Interviewer: The target is Cystatin-B: MMCGAPSATQPATAEIQAIADKVKSQLEEKENKTFPVFKAVEFKSQVVAGRNLFIKVQVDDDDFVHLRVFESLPHENKPLTLSSYQTNKSRHDELTYF

The starting antibody Fv is: VH: QVQLQESGPGLVKPSETLSLTCTVSGYSVNGNRAWGWIRQPPGKGLEWIGSINHKENTYYNPSLKTRVTISVDTSKNQFSLKLSSVTAADTAVYYCARVKLRNTGGNIIVPSRVDIWGQGTMVTVSS VL: QSALTQPPSASGSPGQSVTISCTGTSSDIGKFGLVSWYQQHPGKAPKLMIYEGEPDKSGVPDRFSGSKSGNTASLTVSGLQAEDEADYYCSSSAEGNTYVFGGGTKLTVL

This is the structural model for those sequences.
Amino acid sequence: MMCGAPSATQPATAEIQAIADKVKSQLEEKENKTFPVFKAVEFKSQVVAGRNLFIKVQVDDDDFVHLRVFESLPHENKPLTLSSYQTNKSRHDELTYF
Amino acid sequence: QVQLQESGPGLVKPSETLSLTCTVSGYSVNGNRAWGWIRQPPGKGLEWIGSINHKENTYYNPSLKTRVTISVDTSKNQFSLKLSSVTAADTAVYYCARVKLRNTGGNIIVPSRVDIWGQGTMVTVSS
Amino acid sequence: QSALTQPPSASGSPGQSVTISCTGTSSDIGKFGLVSWYQQHPGKAPKLMIYEGEPDKSGVPDRFSGSKSGNTASLTVSGLQAEDEADYYCSSSAEGNTYVFGGGTKLTVL
């Protein structure tokens, strides 16, 4: 269901951190652990019916996760969904489709 | 600040089970790391035994895997090694280890390095 | 899982450079390229020195560096000092979500 190419990678903003924070509990449930460090560092976006956000989040020293977050169109008023993720990434691993 | 301390009997009789515990301080065993065991026979090289990750998936050295069990006790912040049916060849210094993992793509996550070692404990297998 | 192959010994004079080789297979170094190097002084636990060619922690001198080509990795110790005399082990991630060590190299400072 992907319709467009993702954007270039951009530094995380306060908005992106807030989005990451809203899906943090979904990741914690799937990983069965807490993440005391959860700092968004960069992201890409992709237009679908809504948008997909691909966010690189630092979770420990030299340890990153990549999140795929679906944000529906504003009028649909649906909660953010953690669609997929990859753990144990490095700082230098590029955000890609997944 | 993060420390690993091995404990267990230093002498084990042949055919019995070697049992060691590693107590972790300064970091949670449920953290974003794996926990491993490595041994070194006297005067010889390092041998990987295996590891357990935060989801309790275990991965063992194929040459030992029929005799090895690694487990985690989150309530005590410990992980352990059991090696069954020991012989004199199992005499070694045993190290517990904090292991960093690396995603290699395709959702293949592997042990990449040991960043923290315990001090090691000598286990002798003898009658 | 076969051990990675290292020379059993290496030596150099103070101030010189020494290179220690580590040869694996397409199932370990050749597959993942995730090579580490550990230093072990007598009677002590190993210490992680190099991961993916670079010092992994801030306490490792810059004179330690690593490289890799194909199935072979190398540790280079430049500006050799007496305290560098130790055993050195390479390691690699390996197929089956496991980990392998080389046989070790005793480095002597002459």
């Amino acid at each position: 269901m992907m319709c467009g190419a993702p954007s270039a990678t951009q530094p995380a903003t306060a908005e992106i951190q807030a989005i990451a924070d809203k899906v943090k509990s979904q990741l914690e449930e799937k990983e069965n652990k807490t993440f005391p460090v959860f700092k968004a560092v960069e992201f890409k976006s992709q237009v679908v019916a809504g948008r997909n956000l691909f966010i690189k989040v630092q979770v420990d020293d030299d340890d990153f996760v990549h999140l795929r977050v679906f944000e529906s169109l504003p009028h649909e008023n649906k909660p953010l969904t953690l669609s997929s993720y990859q753990t144990n990434k490095s700082r230098h691993d590029e955000l890609t489709y997944f | 600040q993060v420390q690993l301390q091995e404990s267990g009997p230093g002498l084990v009789k042949p055919s019995e089970t070697l049992s060691l515990t590693c107590t972790v301080s300064g970091y949670s065993v449920n953290g974003n790391r794996a926990w491993g065991w490595i041994r070194q026979p006297p005067g010889k090289g390092l041998e990987w035994i295996g590891s357990i990750n935060h989801k309790e998936n275990t991965y063992y050295n194929p040459s030992l895997k029929t005799r090895v069990t690694i487990s985690v006790d989150t309530s005590k912040n410990q992980f352990s090694l059991k090696l069954s049916s020991v012989t004199a060849a199992d005499t070694a210094v045993y190290y517990c280890a904090r292991v960093k993992l690396r995603n290699t793509g395709g959702n293949i996550i592997v042990p990449s390095r040991v960043d923290i070692w315990g001090q090691g404990t000598m286990v002798t297998v003898s009658s | 899982q076969s051990a990675l192959t290292q020379p059993p010994s290496a030596s150099g004079s103070p101030g010189q450079s020494v290179t220690i080789s580590c040869t694996g297979t397409s199932s370990d170094i050749g597959k993942f390229g995730l090579v580490s190097w550990y230093q072990q002084h007598p009677g002590k636990a190993p210490k992680l020195m190099i991961y993916e060619g670079e010092p992994d922690k801030s306490g490792v001198p810059d004179r330690f560096s690593g490289s890799k080509s194909g199935n072979t990795a190398s540790l280079t110790v430049s500006g050799l000092q007496a305290e560098d005399e130790a055993d050195y082990y390479c390691s690699s991630s390996a197929e089956g979500n496991t980990y392998v060590f080389g046989g070790g190299t005793k480095l002597t400072v002459l």

Designer: All structures and binding effects here are computed predictions, not measurements.

Interviewer: The first step is H:G31A/H:L101I/H:R102P, with each chain numbered sequentially, H: and L: marking heavy and light, and target residues unprefixed. H:Gly31 grazes Lys33, H:Leu101 rests against Asn88, and H:Arg102 forms a salt bridge with Asp93. Is this a predicted gain of binding?

Designer: No, a large predicted loss, with no reliable pose. Proline may distort CDR-H3 as well as remove the salt bridge, but no single swap can be blamed. The starting design remains our baseline.

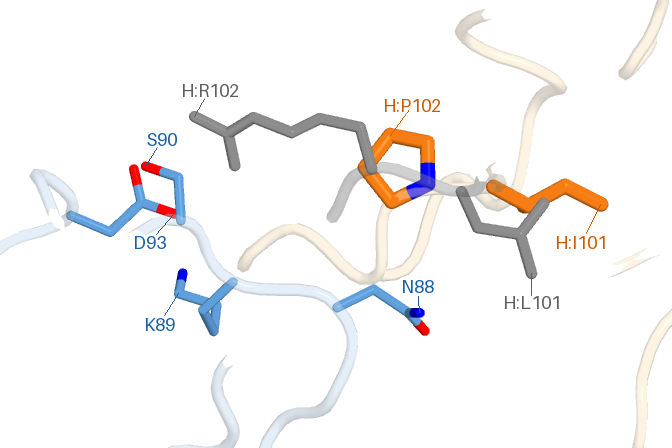
H:R102P and H:L101I are overlaid on the earlier pose near Asn88, Lys89, Ser90 and Asp93, with old side chains gray, new ones orange and target residues blue. Only one of the repeated predictions is pictured each time, with dashes for its possible hydrogen bonds; the text follows the consensus of the predictions, so the two can differ.

Interviewer: In the baseline, H:Asn32 hydrogen-bonds to Asp63, H:His54 bonds to Glu31 and leans on Lys33, and H:Ile109 meets Asn88. Where does H:N32S/H:H54M/H:I109Q rank?

Designer: Below the baseline in predicted binding. The serine bonds to Lys33 and the glutamine to Thr87 and Asn88, but the methionine finds no lasting partner. The H:Tyr27 bond to Asp60 and the H:Lys55 salt bridge to Glu31 also disappear. The new bonds apparently cannot replace those made with the target's acidic residues.

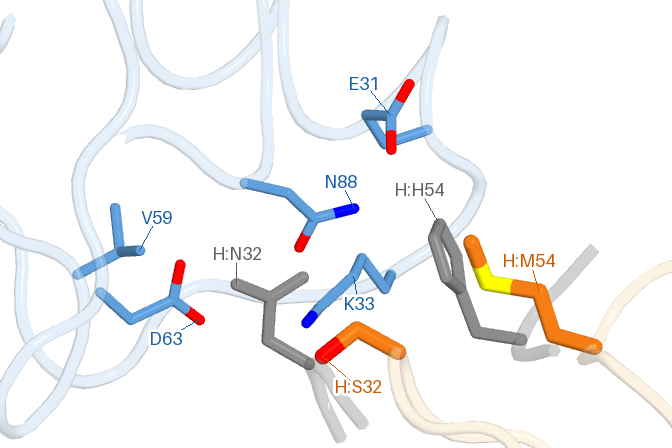
H:N32S and H:H54M are shown with the target's Glu31, Lys33 and Asp63.

Interviewer: Does H:I109M, replacing only that isoleucine against Asn88, leave binding intact?

Designer: No, it impairs predicted binding, and the pose becomes uncertain. The branched isoleucine may fit there better than a longer, more flexible chain.

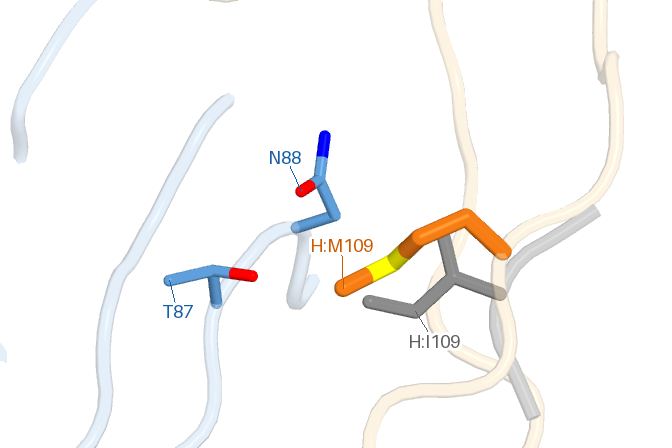
H:I109M is shown beside the target's Thr87 and Asn88.

Interviewer: H:H54Y changes the histidine that touches Glu31 and Lys33. Is it an improvement or a regression?

Designer: Neither; it is predicted to perform on par, so histidine stays. Tyrosine keeps those contacts and adds a hydrogen bond to Asn88. Another polar ring seems acceptable, though the extra bond brings no evident benefit.

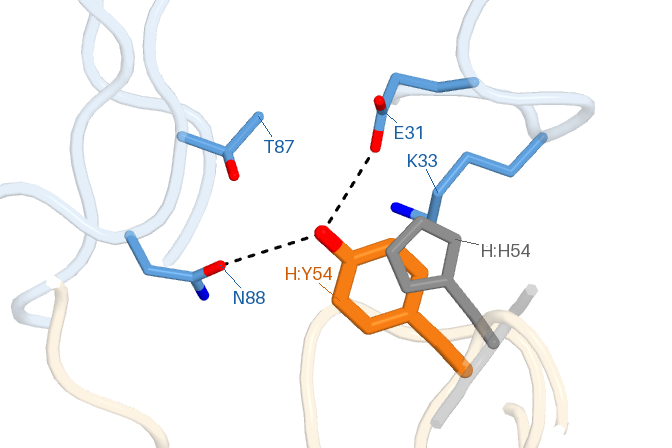
H:H54Y is shown with the target's Glu31, Lys33, Thr87 and Asn88.

Interviewer: H:N32L/H:R33K/H:L101S replaces the asparagine bonded to Asp63, the arginine paired with Asp60 and Asp63, and the leucine against Asn88. Is binding expected to be tighter or looser?

Designer: Tighter in the prediction, making this the baseline. In CDR-H1, H:Leu32 nestles against Phe35, Asp63 and Thr87 and bonds to Asn88 through its backbone, while H:Lys33 pairs with Asp60, Asp62 and Asp63. H:Lys100 also engages Asp63 and the backbone of Asp62, but H:Ser101 hardly reaches Asn88. Better packing and charge pairing could explain the gain, though this step cannot separate the swaps.

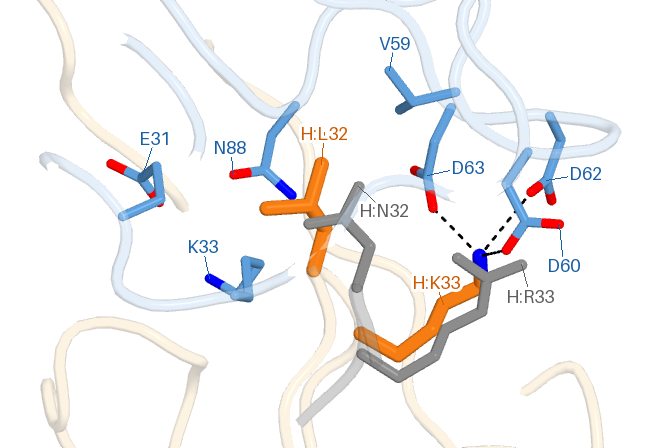
H:N32L and H:R33K are shown with the target's Asp60, Asp62, Asp63 and Asn88.

Interviewer: In CDR-H3, H:Arg102 pairs with Asp93 and H:Asn107 brushes Gln86. H:Asn103 bonds to the backbones of Thr87 and Asn88 and lies against Asn88 and Lys89. Should H:R102A/H:N103S/H:N107D count as a gain of binding?

Designer: No, predicted binding falls sharply, and no dependable pose emerges. Losing the salt bridge, shortening the asparagine and adding negative charge near an acidic surface could each contribute.

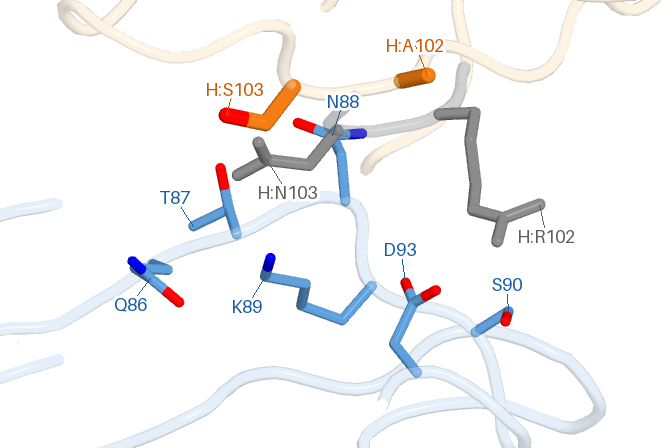
H:N103S and H:R102A are shown with the target's Gln86 through Ser90 and Asp93.

Interviewer: H:L32K replaces the leucine lying against Phe35, Asp63 and Thr87. How does it rank?

Designer: Far below the baseline in predicted binding, with no trustworthy pose. Despite the aspartates nearby, this spot probably needs nonpolar packing, and partly burying a charge would be costly.

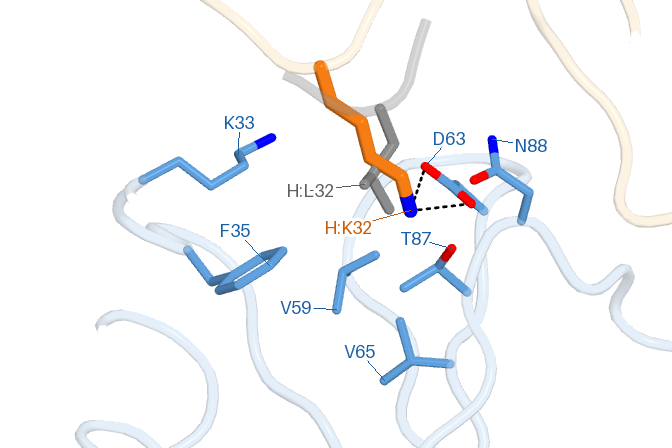
H:L32K is shown with the target's Lys33, Phe35, Val59, Asp63 and Thr87.

Interviewer: H:G31Y puts a ring where glycine only skims Lys33. Does binding survive?

Designer: Yes, and it is predicted to improve, so the swap joins the baseline. H:Tyr31 packs against Lys33, Phe35, Pro36 and Asp60. It hydrogen-bonds to the backbone of Val59, and its own backbone bonds to Lys33. Its neighbor H:Leu32 trades Phe35, Thr87 and the Asn88 bond for Val59. The ring likely covers surface that glycine leaves bare.

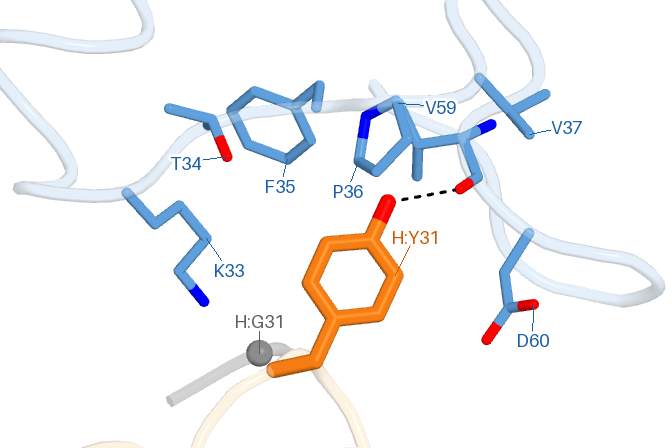
H:G31Y is shown with the target's Lys33, Phe35, Pro36, Val59 and Asp60.

Interviewer: H:K55W replaces a CDR-H2 lysine that forms a salt bridge with Glu31. Improvement or regression?

Designer: A predicted improvement, and it is carried forward. Tryptophan hydrogen-bonds to Glu31 and lies against both Glu31 and Thr87. Elsewhere, H:Lys33 favors Asp63 over Asp60, and H:Tyr27 loses its packing with Asp60. A broad ring that still donates a hydrogen bond seems worth more here than the charge.

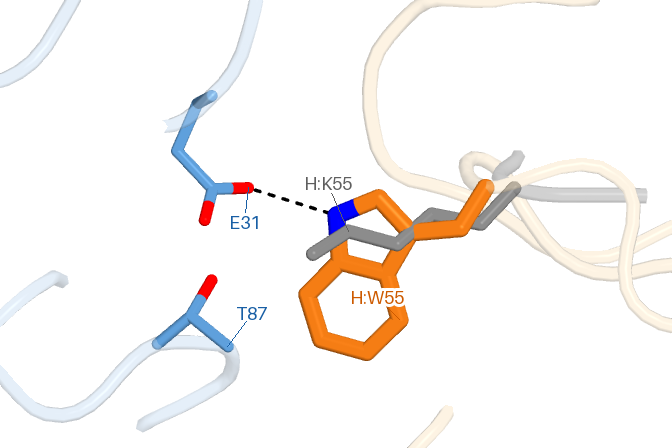
H:K55W is shown beside the target's Glu31 and Thr87.

Interviewer: Next door, H:His54 now hydrogen-bonds to Lys33. Would H:H54I bind more tightly or more loosely?

Designer: Much more loosely, by prediction. Isoleucine scarcely meets Lys33, and H:Trp55 loses its hold on Glu31 and Thr87, although H:Leu32 and H:Lys33 pick up Asp60. Since tyrosine is tolerated earlier, a hydrogen-bonding ring here may help position the loop.

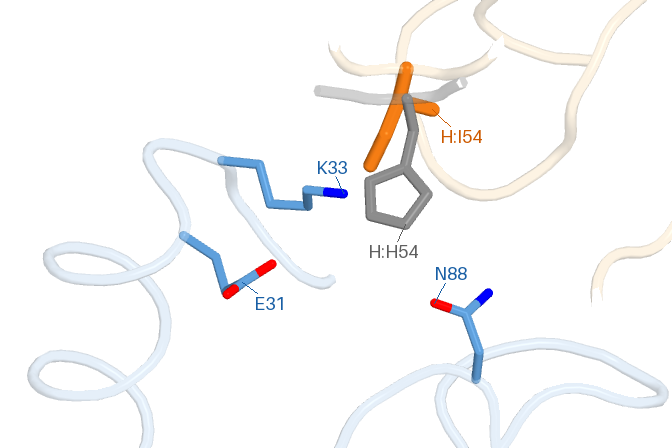
H:H54I is shown with the target's Glu31, Lys33 and Asn88.

Interviewer: H:S101L restores leucine where serine only grazes Asn88. Is that a gain of binding?

Designer: Yes, a predicted gain, and the new baseline. Leucine again rests on Asn88. H:Tyr27 recovers its packing with Asp60, and the backbones of H:Asn30 and H:Leu32 bond to Lys33 and Asn88, respectively. This suggests the serine is a cost that its companion swaps mask in the earlier step.

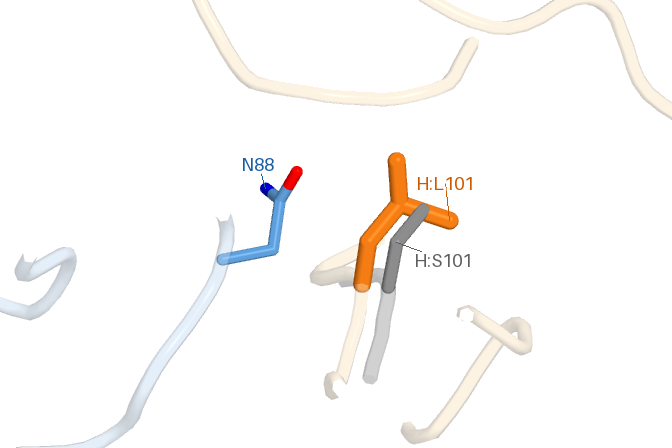
H:S101L is shown beside the target's Asn88.

Interviewer: H:K33R returns arginine in place of the lysine paired with Asp60, Asp62 and Asp63. Where does that rank?

Designer: Below the baseline in predicted binding. Arginine keeps Asp60 and Asp63 but misses Asp62. H:Lys100 loses its bonds to Asp62 and Asp63, and H:His54 its bond to Asn88. The charge is unchanged, so lysine's smaller tip probably suits this cluster better.

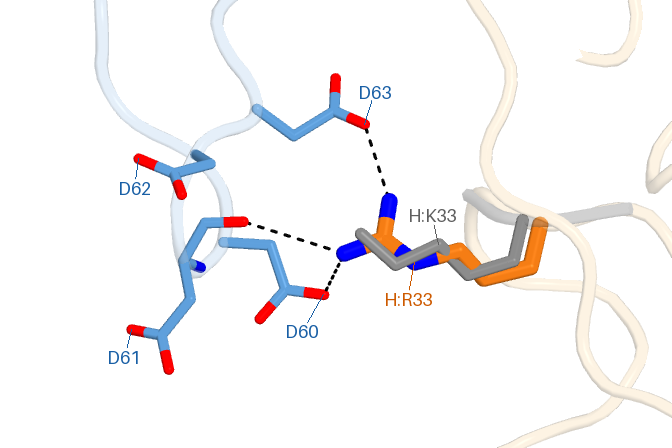
H:K33R is shown with the target's Asp60 through Asp63.

Interviewer: H:Leu32 now sits against Val59, Asp60 and Asp63, with its backbone bonded to Asn88. Does the reversion H:L32N leave binding intact?

Designer: No, it severely impairs predicted binding. Asparagine hydrogen-bonds to Lys33 and Asp63, but the packing goes, along with the H:Lys33 salt bridges to Asp62 and Asp63 and the H:Asn30 backbone bond. Leucine appears to hold its neighbors in place as well as making its own contacts.

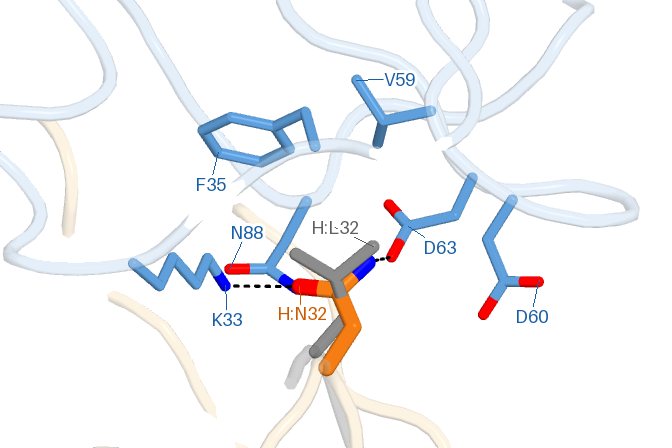
H:L32N is shown with the target's Lys33, Val59, Asp60, Asp63 and Asn88.

Interviewer: H:Y31Q/H:N103Y/H:D115S changes the tyrosine against Phe35, Pro36 and Asp60, the asparagine bonded to Thr87 and Asn88, and an aspartate near the similarly charged Asp62. Is this an improvement or a regression?

Designer: A large predicted regression, leaving the pose unresolved. Any relief of repulsion may be outweighed by losing the ring at H:31 or crowding the target backbone at H:103.

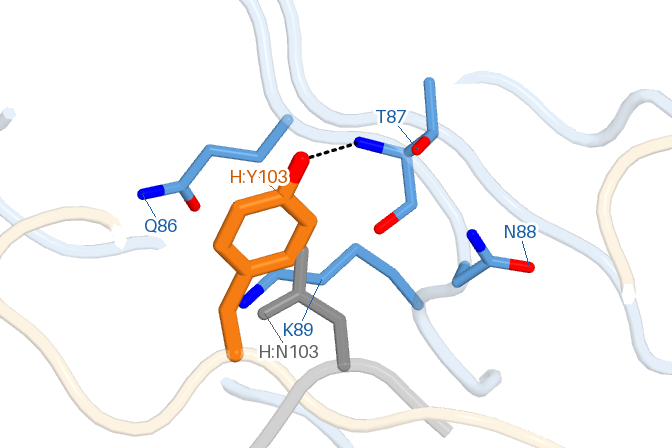
H:N103Y is shown with the target's Gln86 through Lys89.

Interviewer: H:Asn30 bonds through its backbone to Lys33, H:His54 bonds to Lys33 and Asn88, and H:Asn103 lies along Thr87 to Lys89. Would H:N30W/H:H54L/H:N103H tighten or loosen binding?

Designer: It is predicted to loosen it greatly. There is no reliable pose, so contacts cannot explain why. Leucine at H:54 may share isoleucine's shortcomings, but the other swaps could matter too.

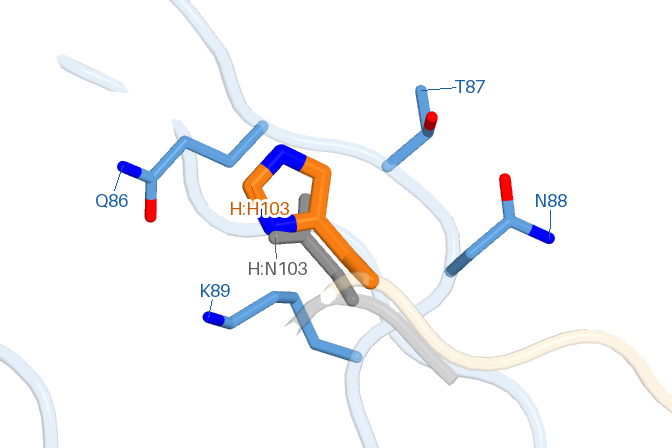
H:N103H is shown with the target's Gln86 through Lys89.

Interviewer: H:Y31T/H:L32I/H:D115F replaces the tyrosine on Phe35 and Pro36, the leucine on Val59, Asp60 and Asp63, and the aspartate near Asp62. Does it gain binding?

Designer: No, the predicted loss is large, and the binder has no clear placement. Adjacent beta-branched residues might reshape CDR-H1, though the phenylalanine's effect cannot be separated from theirs.

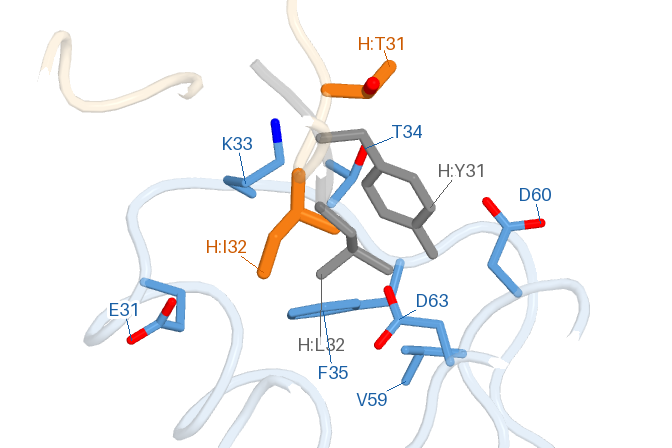
H:L32I and H:Y31T are shown with the target's Lys33, Phe35, Val59, Asp60 and Asp63.

Interviewer: Which design comes out best overall?

Designer: The one carrying H:G31Y/H:N32L/H:R33K/H:K55W, with H:Leu101 restored. Its interface is modelled with confidence, and its predicted binding is far better than at the start.

Its sequence is: VH: QVQLQESGPGLVKPSETLSLTCTVSGYSVNYLKAWGWIRQPPGKGLEWIGSINHWENTYYNPSLKTRVTISVDTSKNQFSLKLSSVTAADTAVYYCARVKLRNTGGNIIVPSRVDIWGQGTMVTVSS VL: QSALTQPPSASGSPGQSVTISCTGTSSDIGKFGLVSWYQQHPGKAPKLMIYEGEPDKSGVPDRFSGSKSGNTASLTVSGLQAEDEADYYCSSSAEGNTYVFGGGTKLTVL

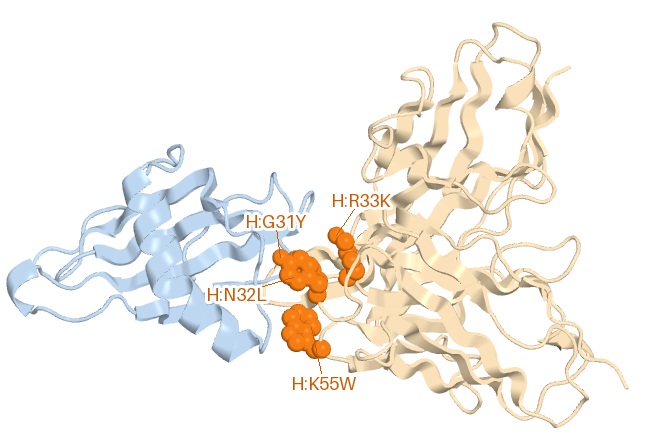
The whole final complex is shown with the target pale blue, the binder pale orange and side chains that differ from the start as orange spheres.

Interviewer: What does this target want from a binder?

Designer: The predictions favor an interface carried by the heavy chain. In CDR-H1, that means tyrosine at H:31 against Phe35 and Pro36, leucine at H:32 against Val59, and lysine at H:33 facing Asp60, Asp62 and Asp63, a cluster also served by H:Lys100 and H:Arg113. In CDR-H2, they favor a polar ring at H:54 and tryptophan at H:55 over Glu31 and Thr87. In CDR-H3, they favor leucine at H:101 and isoleucine at H:109 against Asn88. H:Arg102 and H:Asn103 look worth keeping, though they change only alongside other swaps.

They disfavor polar or charged replacements at H:32, arginine at H:33, aliphatic side chains at H:54, serine at H:101 and longer, flexible chains at H:109.